# Side-chain replacements in an antibody Fv modelled against a DNA polymerase beta domain protein

The target is a DNA polymerase beta domain protein region from Cyanophyceae.

Target sequence: MNLEEKRAIVKITTQKLKEYLQDLYQDNLDRVILFGSQARGDAKFYSDIDVAIVLKNDFDFDAEIEKTSQFVADLCLDYDVLINRLFMSTGYYHTHQSALTRNLQQEGILL

Starting Fv, numbered sequentially along each chain: VH: EVQLLESGGGLVQPGGSLRLSCAASGFTFSSYDMSWVRQAPGKGLEWVSAISSNGGSTYYADSVKGRFTISRDNSKNTLYLQMNSLRAEDTAVYYCAKLQSPNDYWGQGTLVTVSS VL: DIQMTQSPSSLSASVGDRVTITCRASQSTYRPLNWYQQKPGKAPKLLIYADSLLQSGVPSRFSGSGSGTDFTLTISSLQPEDFATYYCQQSGSGGIRTFGQGTKVEIK

Co-folded model of the target and the binder:
Amino acid sequence: MNLEEKRAIVKITTQKLKEYLQDLYQDNLDRVILFGSQARGDAKFYSDIDVAIVLKNDFDFDAEIEKTSQFVADLCLDYDVLINRLFMSTGYYHTHQSALTRNLQQEGILL
Amino acid sequence: EVQLLESGGGLVQPGGSLRLSCAASGFTFSSYDMSWVRQAPGKGLEWVSAISSNGGSTYYADSVKGRFTISRDNSKNTLYLQMNSLRAEDTAVYYCAKLQSPNDYWGQGTLVTVSS
Amino acid sequence: DIQMTQSPSSLSASVGDRVTITCRASQSTYRPLNWYQQKPGKAPKLLIYADSLLQSGVPSRFSGSGSGTDFTLTISSLQPEDFATYYCQQSGSGGIRTFGQGTKVEIK
């Protein structure tokens, strides 16, 4: 597999993840954002897939990780990728001033 | 070049046992999950079993649970299928497969015939 | 448990015809759907992976489409070497895999 094929796999994988999250969270899902090297376009062959999951309601981080872990593990095995999930609230996404939220807003790819 | 070479097939009576082996070469065997897929004569493909890369997780089709055991020896690059309590319905060509797209690899298969 | 239903079970077509084979999953898994070609006496060969991506060395007349529970393999202009049986394959939880029943494509 070459780098171009890997980029195609990343695109399909993130779309499948978004579809799963839409079904799981319904109206509570605000948005899903690809960020990091995959969003910037400078990912290497073994680069992780960084995904921000923005939820409207209050949430428990450990509970949301556990809820999504089997599906993410299955996707990671399907495509030989590593997916990092970052949960945040809608309010945090819009108002918090950090390098992370600036990167999400400036270079993140809305999925 | 990747190769998967199945062996251990043959004729066996109902209730008997066979052990299939699959010798792997041309890739890092210990990095990948492995599967057995079978095909009865004139019939479609049926997934039978899978085992994780380190051997820690195993999966079976309902039709073989309790009768078949998948295992692997990563030091010998070999996948195994222990088949017990064989039935006529188990008659098939058994394929060893690495099912991780796009780098799928299949063996040529080994025939198991379960007949009186 | 995921069931995969292919349609049709068999078809006859002429060289040059457009051939369409469908595959329906009993429920959406949000996991990749693959298509395999198998010729008599040979192991299956991967044609399409991840719903729509063409495997290296597969002619561009093959294409895959669909999402959710409904998927389609299309051969835009059937060739004599495309005479084979075609299978879809979906992933379930963990290492579980499910194949469709197969579609035999015969030349008229």
């Amino acid at each position: 597999m070459n780098l171009e094929e890997k980029r195609a796999i990343v695109k399909i994988t993130t779309q499948k993840l978004k579809e799963y999250l839409q079904d799981l969270y319904q109206d509570n899902l605000d948005r899903v954002i690809l960020f990091g090297s995959q969003a910037r376009g400078d990912a290497k062959f073994y680069s992780d897939i960084d995904v921000a999951i923005v939820l409207k309601n209050d949430f428990d981080f450990d509970a949301e990780i556990e809820k999504t872990s089997q599906f993410v593990a299955d996707l990671c095995l399907d495509y030989d990728v590593l997916i990092n999930r970052l949960f945040m609230s809608t309010g945090y996404y819009h108002t918090h001033q950090s390098a992370l939220t600036r990167n999400l807003q400036q270079e993140g790819i809305l999925l | 070049e990747v190769q998967l070479l199945e062996s251990g097939g043959g004729l066996v009576q109902p209730g008997g046992s066979l052990r299939l082996s699959c010798a792997a070469s041309g890739f890092t065997f210990s990095s990948y999950d492995m599967s057995w897929v079978r095909q009865a004569p004139g019939k479609g493909l049926e997934w039978v079993s899978a085992i994780s890369s380190n051997g820690g997780s195993t999966y079976y089709a309902d039709s073989v649970k309790g009768r078949f055991t998948i295992s692997r020896d990563n030091s010998k690059n070999t996948l195994y299928l222990q088949m017990n309590s064989l039935r006529a319905e188990d008659t098939a060509v058994y394929y060893c497969a690495k099912l991780q797209s796009p780098n799928d690899y299949w063996g040529q298969g080994t025939l198991v015939t379960v007949s009186s | 448990d995921i069931q995969m239903t292919q349609s049709p079970s068999s078809l006859s077509a002429s060289v040059g015809d457009r051939v369409t084979i469908t595959c329906r999953a009993s429920q959406s898994t949000y996991r990749p759907l693959n298509w395999y070609q198998q010729k008599p006496g040979k192991a299956p060969k991967l044609l399409i992976y991840a719903d729509s991506l063409l495997q290296s060395g597969v002619p561009s007349r093959f294409s895959g489409s669909g999402s959710g529970t409904d998927f389609t393999l299309t051969i835009s202009s059937l060739q004599p070497e495309d005479f084979a049986t075609y299978y879809c394959q979906q992933s379930g939880s963990g290492g579980i895999r499910t194949f469709g029943q197969g579609t035999k494509v015969e030349i008229k």

All structures here are generated by a model, and the effects on binding are predicted from them rather than measured.

## The light-chain loops and the target helices

The first design makes the light-chain replacement A50S, and the predicted effect is strongly negative. In the starting Fv, Ala50 of CDR-L2 rests against target Ile12 and Tyr79; with serine, the complex cannot be modelled reliably. A hydroxyl is probably costly to bury on this nonpolar patch. The starting Fv remains the parent, the best design so far.

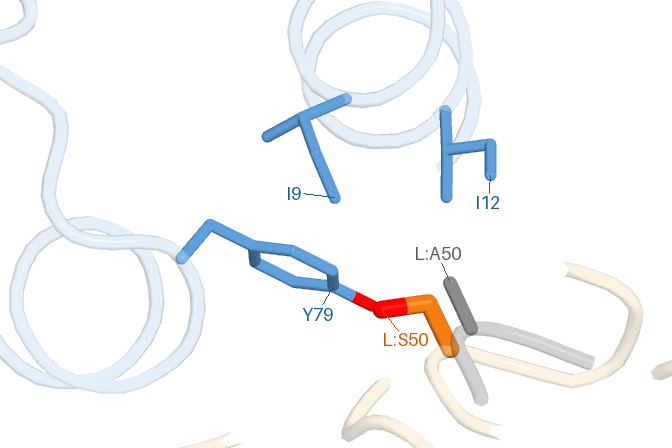
Light-chain A50S with target Ile9, Ile12 and Tyr79, showing the old side chain in gray, the new one in orange and target residues in blue. In every panel, a dashed line is a polar contact in that particular model; only those that persist from model to model count as bonds in the text.

Light-chain Y30N+G92E+S93Q also has a large negative predicted effect. The parent's Tyr30, in CDR-L1, lies against target Glu19, Tyr20, Asp23 and Phe71 and hydrogen-bonds to Asp23. In CDR-L3, Gly92 and Ser93 only graze target Asp74, with Ser93 also near Gln70. The variant has no dependable placement. Losing the ring and bringing glutamate near an aspartate could both contribute.

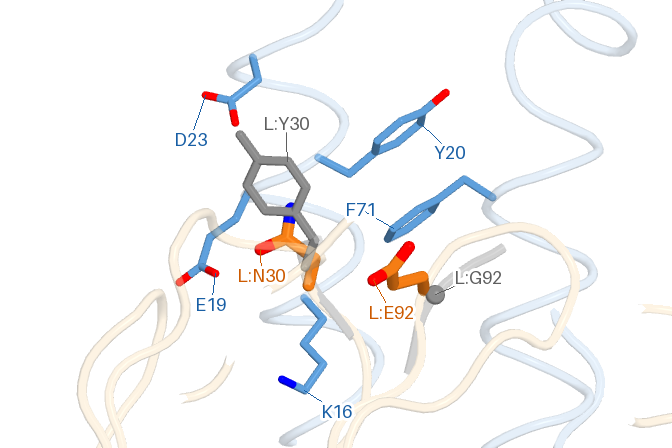
Light-chain Y30N+G92E with target Glu19, Tyr20, Asp23 and Phe71.

For light-chain R31S, the predicted effect is sharply negative. Arg31 of CDR-L1 forms salt bridges with target Asp74 and Asp78, which sit about one helical turn apart. Serine has neither the charge nor the reach to do this, which may explain why no well-defined complex emerges.

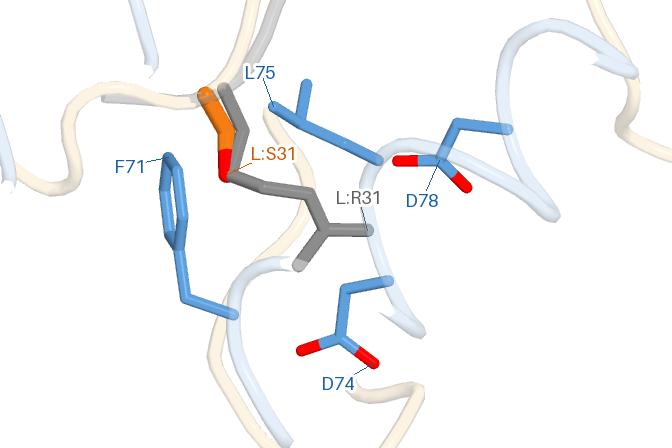
Light-chain R31S beside target Phe71, Asp74, Leu75 and Asp78.

Light-chain R31G likewise gives a strongly negative predicted effect. Glycine removes the side chain that pairs with target Asp74 and Asp78, and the binding orientation becomes uncertain. It may also loosen the loop, although the serine result suggests that losing arginine is explanation enough.

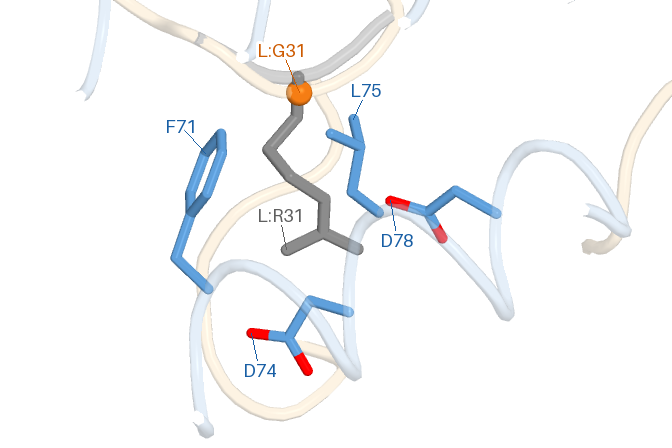
Light-chain R31G beside target Phe71, Asp74, Leu75 and Asp78.

With light-chain A50L, the predicted effect is positive, and this design becomes the parent. Leucine keeps alanine's contacts with target Ile12 and Tyr79 and extends to Ile9 and Thr13. Fuller coverage of a hydrophobic patch would fit both this gain and the setback with serine. The interface also adjusts elsewhere: heavy-chain Gln100 now meets target Asp78, while heavy-chain Ser101 contacts target Tyr79 and forms a backbone-to-backbone hydrogen bond with Asp78. Target Asp78 in turn loses its salt bridge with light-chain Arg31 and its contact with light-chain Pro32.

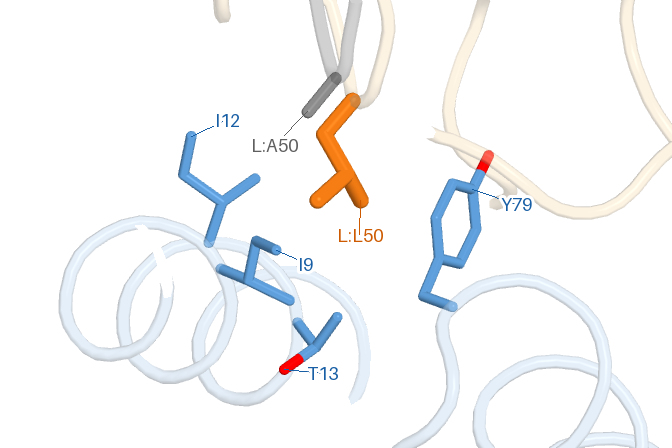
Light-chain A50L among target Ile9, Ile12, Thr13 and Tyr79.

## CDR-L1 and its neighbors

On the Leu50 parent, light-chain R31N+P32N+S52V has a strongly negative predicted effect. The parent's Arg31 leans on target Phe71 and pairs with Asp74, its Pro32 nestles against target Lys16, Leu75 and Tyr79, and its Ser52 in CDR-L2 just reaches target Ile12. The asparagines remove a charge and a rigid nonpolar ring, and either loss could underlie the variant's uncertain placement.

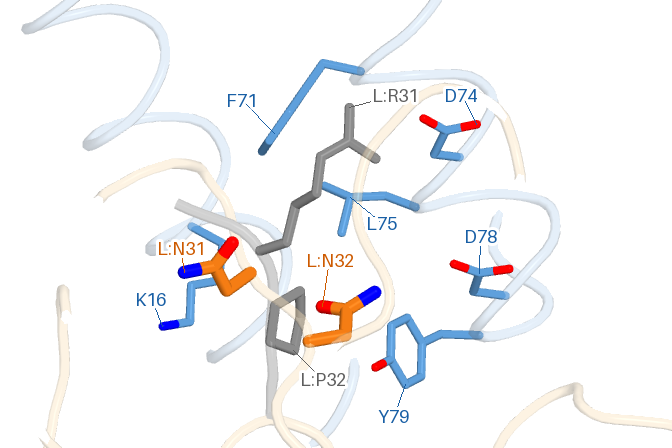
Light-chain R31N+P32N overlaid on the parent's pose, with target Lys16, Phe71, Asp74, Leu75 and Tyr79.

The predicted effect of light-chain T29A+Y30I+L53F is large and negative. In the parent, Thr29 only brushes target Phe71, whereas Leu53 of CDR-L2 fits against target Ala8, Ile9 and Ile12. Isoleucine cannot reproduce Tyr30's flat ring or its hydrogen bond to target Asp23, and phenylalanine may crowd the site of Leu53. No trustworthy complex is available to test these ideas.

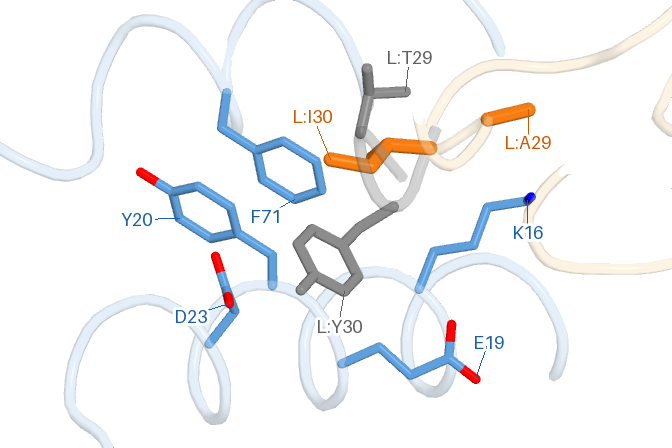
Light-chain T29A+Y30I with target Glu19, Tyr20, Asp23 and Phe71.

Light-chain R31I+S91H+S93H produces a strongly negative predicted effect. Isoleucine cannot keep Arg31's salt bridge to target Asp74. In CDR-L3, bulky histidines replace Ser91, which hydrogen-bonds to target Asp78, and Ser93, which skims target Gln70 and Asp74. Lost charge pairing and crowding are both plausible causes, but the variant's geometry is unresolved.

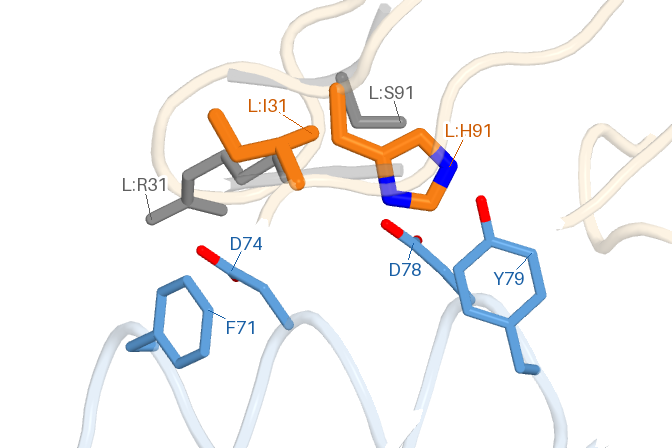
Light-chain R31I+S91H overlaid on the parent's pose, with target Phe71, Asp74, Asp78 and Tyr79.

The next design carries light-chain R31V+L50V+G92S, and its predicted effect is heavily negative. Valine at 31 offers no charge to target Asp74, and at 50 it may be too short to span target Ile9, Ile12, Thr13 and Tyr79 as leucine does. Serine adds a side chain where Gly92 lightly meets target Asp74. The Fv finds no convincing orientation, and the contributions cannot be separated.

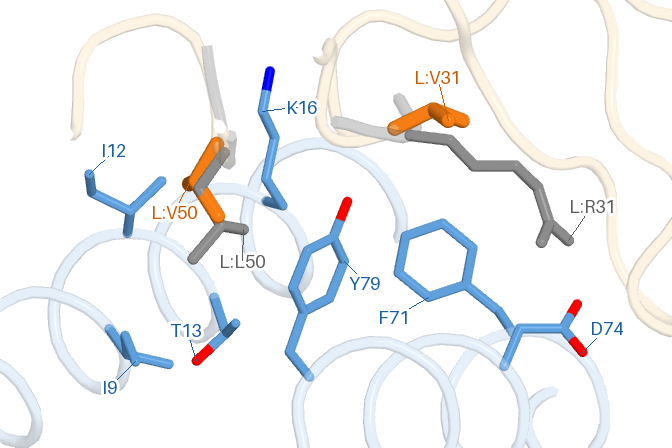
Light-chain R31V+L50V overlaid on the parent's pose, with target Ile9, Ile12, Thr13, Asp74 and Tyr79.

For light-chain R31Y+N34V+L50S, the predicted effect is again strongly negative. The modelled Fv adopts a different pose. Tyr31 leaves arginine's partners for target Asp50, Asn84 and Leu86, hydrogen-bonding to Asp50 and Asn84. Val34 has no persistent contact in place of Asn34's hydrogen bond to target Tyr79, and Ser50 merely grazes target Tyr92 and His96. The new contacts apparently do not make up for those abandoned.

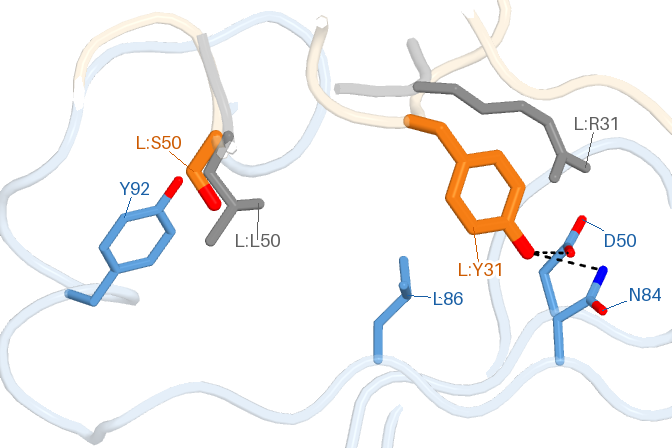
Light-chain R31Y+L50S with target Asp50, Asn84, Leu86 and Tyr92, the parent overlaid on the variant's pose.

## CDR-L3 and CDR-H3

Light-chain S93G has a positive predicted effect and joins A50L in the parent. Like serine, glycine makes only glancing contact with target Gln70 and Asp74, and the hydrogen bond from light-chain Ser91 to target Asp78 disappears. The contacts do not explain the gain. Glycine might allow CDR-L3 a more comfortable backbone conformation.

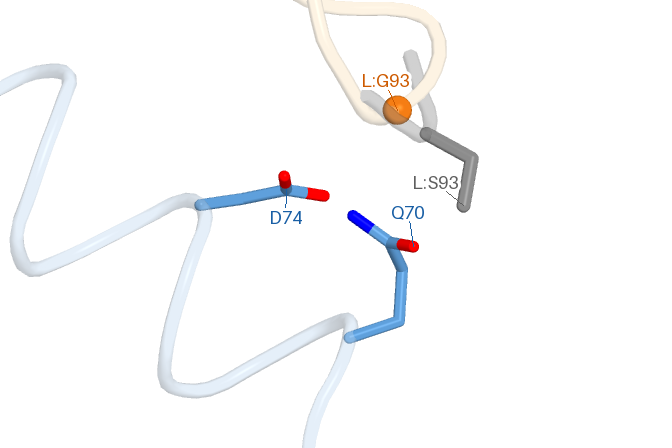
Light-chain S93G near target Gln70 and Asp74.

Combining heavy-chain P102D with light-chain S91T+R97L gives a large negative predicted effect. In the parent, Pro102 of CDR-H3 touches target Met1, while in CDR-L3 Ser91 lies at the edge of target Asp78 and Arg97 forms a salt bridge with it. None of the new residues keeps a steady contact, and the Fv shifts. Heavy-chain Ser101 loses target Asp78 and Tyr79, and light-chain Tyr30 loses its packing against target Asp23 but gains a backbone hydrogen bond to Lys16. Light-chain Arg31 and Pro32 regain target Asp78, seemingly without offsetting the losses.

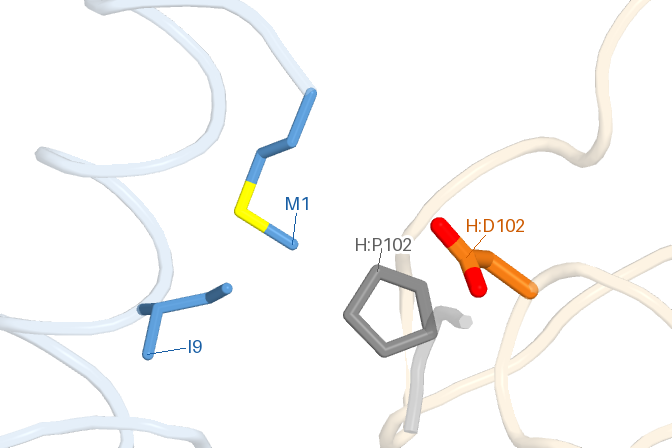
Heavy-chain P102D with target Met1 and Ile9.

Heavy-chain Q100H together with light-chain T29M+P32F is strongly negative in its predicted effect. Gln100 of CDR-H3 hydrogen-bonds to the backbone of target Leu77, a geometry histidine may not match. Phenylalanine may be too large for Pro32's place among target Lys16, Leu75 and Tyr79, while Thr29 has only a faint contact with target Phe71 to lose. The variant cannot be placed with confidence.

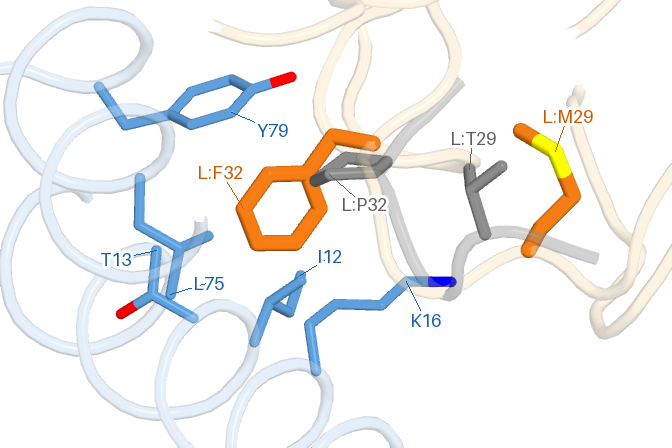
Light-chain T29M+P32F with target Lys16, Leu75 and Tyr79.

## CDR-L1 and the target's aromatic residues

Made alone, light-chain Y30N has a strongly negative predicted effect. Asparagine still touches target Glu19, Tyr20 and Phe71 and still hydrogen-bonds to Asp23, losing only the packing against Asp23. So small a change in partners does not readily explain so large an effect. The likely difference is tyrosine's broad ring, which can bury more surface against the target's aromatic side chains than a small amide can.

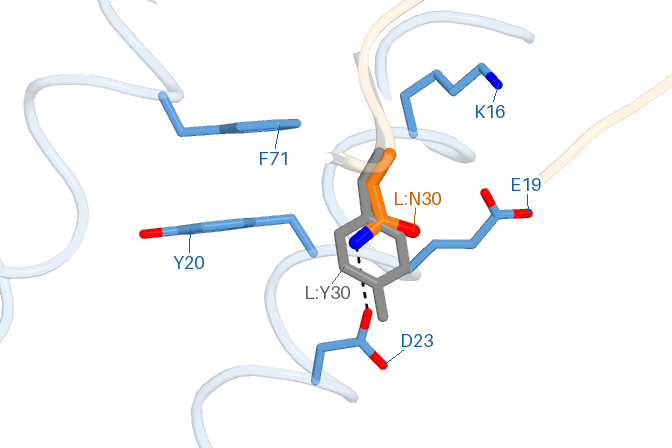
Light-chain Y30N among target Glu19, Tyr20, Asp23 and Phe71.

When heavy-chain D33L accompanies light-chain T29N+N34Q, the predicted effect is positive, and all three replacements pass into the parent. Gln34 keeps asparagine's hydrogen bond to target Tyr79 and, being one methylene longer, also lies against that residue, while light-chain framework Tyr49 loses contact with it. Asn29 brushes target Phe71 as threonine does, and position 33 of CDR-H1 has no lasting target contact before or after. A closer fit at Gln34 is a reasonable explanation, but no design isolates it.

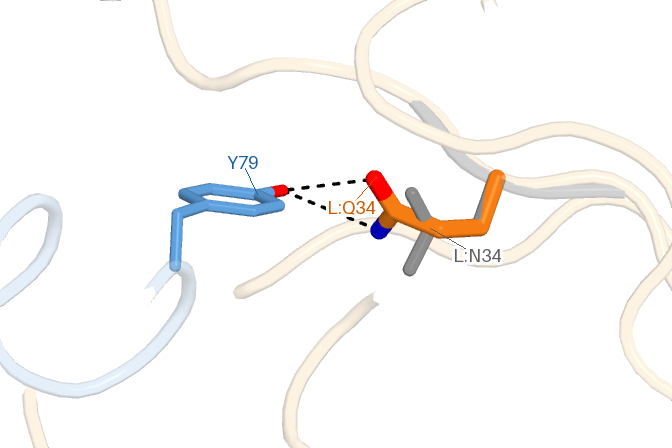
Light-chain N34Q beside target Tyr79.

On this parent, the predicted effect of light-chain R31D is sharply negative. Arg31 rests on target Phe71 and pairs with Asp74, whereas the aspartate variant yields no reliable complex. Like charges may repel here, though the serine and glycine results suggest that simply removing arginine is already costly.

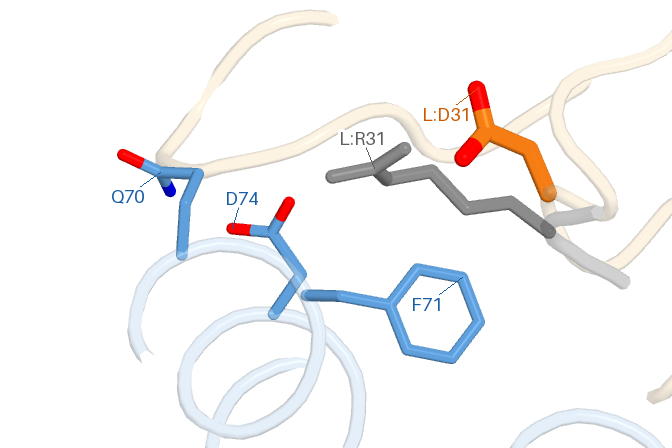
Light-chain R31D overlaid on the parent's pose, with target Gln70, Phe71 and Asp74.

Light-chain Y30V+L50I+L53F has a large negative predicted effect. Valine lacks the ring and hydroxyl with which Tyr30 engages target Tyr20, Phe71 and Asp23. The CDR-L2 replacements stay hydrophobic but present different shapes to target Ile9 and Ile12. The resulting orientation is uncertain. Given Y30N, the loss of tyrosine could suffice, so Ile50 and Phe53 cannot be judged individually.

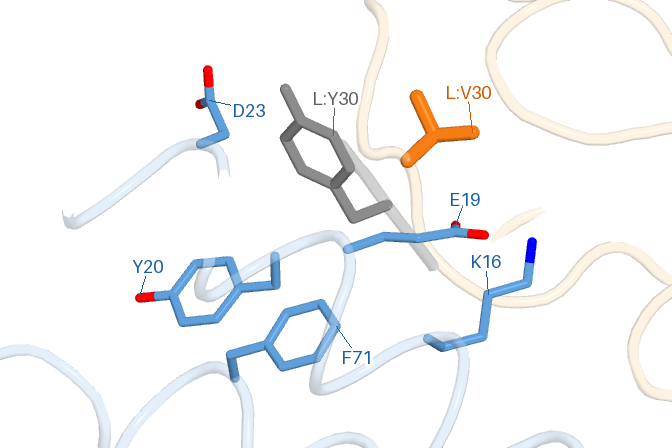
Light-chain Y30V overlaid on the parent's pose, with target Glu19, Tyr20, Asp23 and Phe71.

## The whole interface

The best design overall carries heavy-chain D33L and light-chain T29N+N34Q+A50L+S93G. Relative to the starting Fv, the predicted effect is strongly positive, and the interface is modelled with confidence.

Final sequence: VH: EVQLLESGGGLVQPGGSLRLSCAASGFTFSSYLMSWVRQAPGKGLEWVSAISSNGGSTYYADSVKGRFTISRDNSKNTLYLQMNSLRAEDTAVYYCAKLQSPNDYWGQGTLVTVSS VL: DIQMTQSPSSLSASVGDRVTITCRASQSNYRPLQWYQQKPGKAPKLLIYLDSLLQSGVPSRFSGSGSGTDFTLTISSLQPEDFATYYCQQSGGGGIRTFGQGTKVEIK

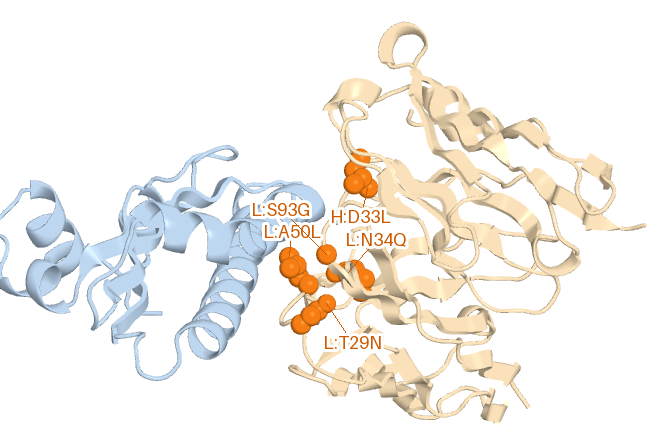
The whole final complex, with the target in pale blue, the Fv in pale orange and side chains that differ from the start as orange spheres.

The predictions favor nonpolar coverage of the target helix bearing Ala8, Ile9, Ile12 and Thr13, supplied by light-chain Tyr49, Leu50 and Leu53. At position 50, leucine is preferred to alanine, and alanine to serine. In CDR-L1 they favor an aromatic Tyr30 against target Tyr20, Asp23 and Phe71, and a long, positive Arg31 opposite target Asp74. Single replacements support these choices at light-chain 30, 31 and 50, as well as glycine at 93.

Other preferences rest on combined replacements or modelled contacts alone. Target Tyr79 is met by compact light-chain Pro32 and hydrogen-bonding Gln34. Light-chain Asp51 and Arg97 complement the charges of target Lys16 and Asp78, and the backbone of light-chain Gly94 bonds to target Asp74. Heavy-chain Gln100 and Ser101 hydrogen-bond to the target backbone at Leu77 and Asp78, while heavy-chain Pro102 covers target Met1.

The predictions argue against shrinking light-chain Tyr30, removing or reversing the charge of Arg31, or putting a small polar side chain at position 50. Bulkier residues at light-chain 32, 53 and 91 also warrant caution, although they appear only alongside other replacements.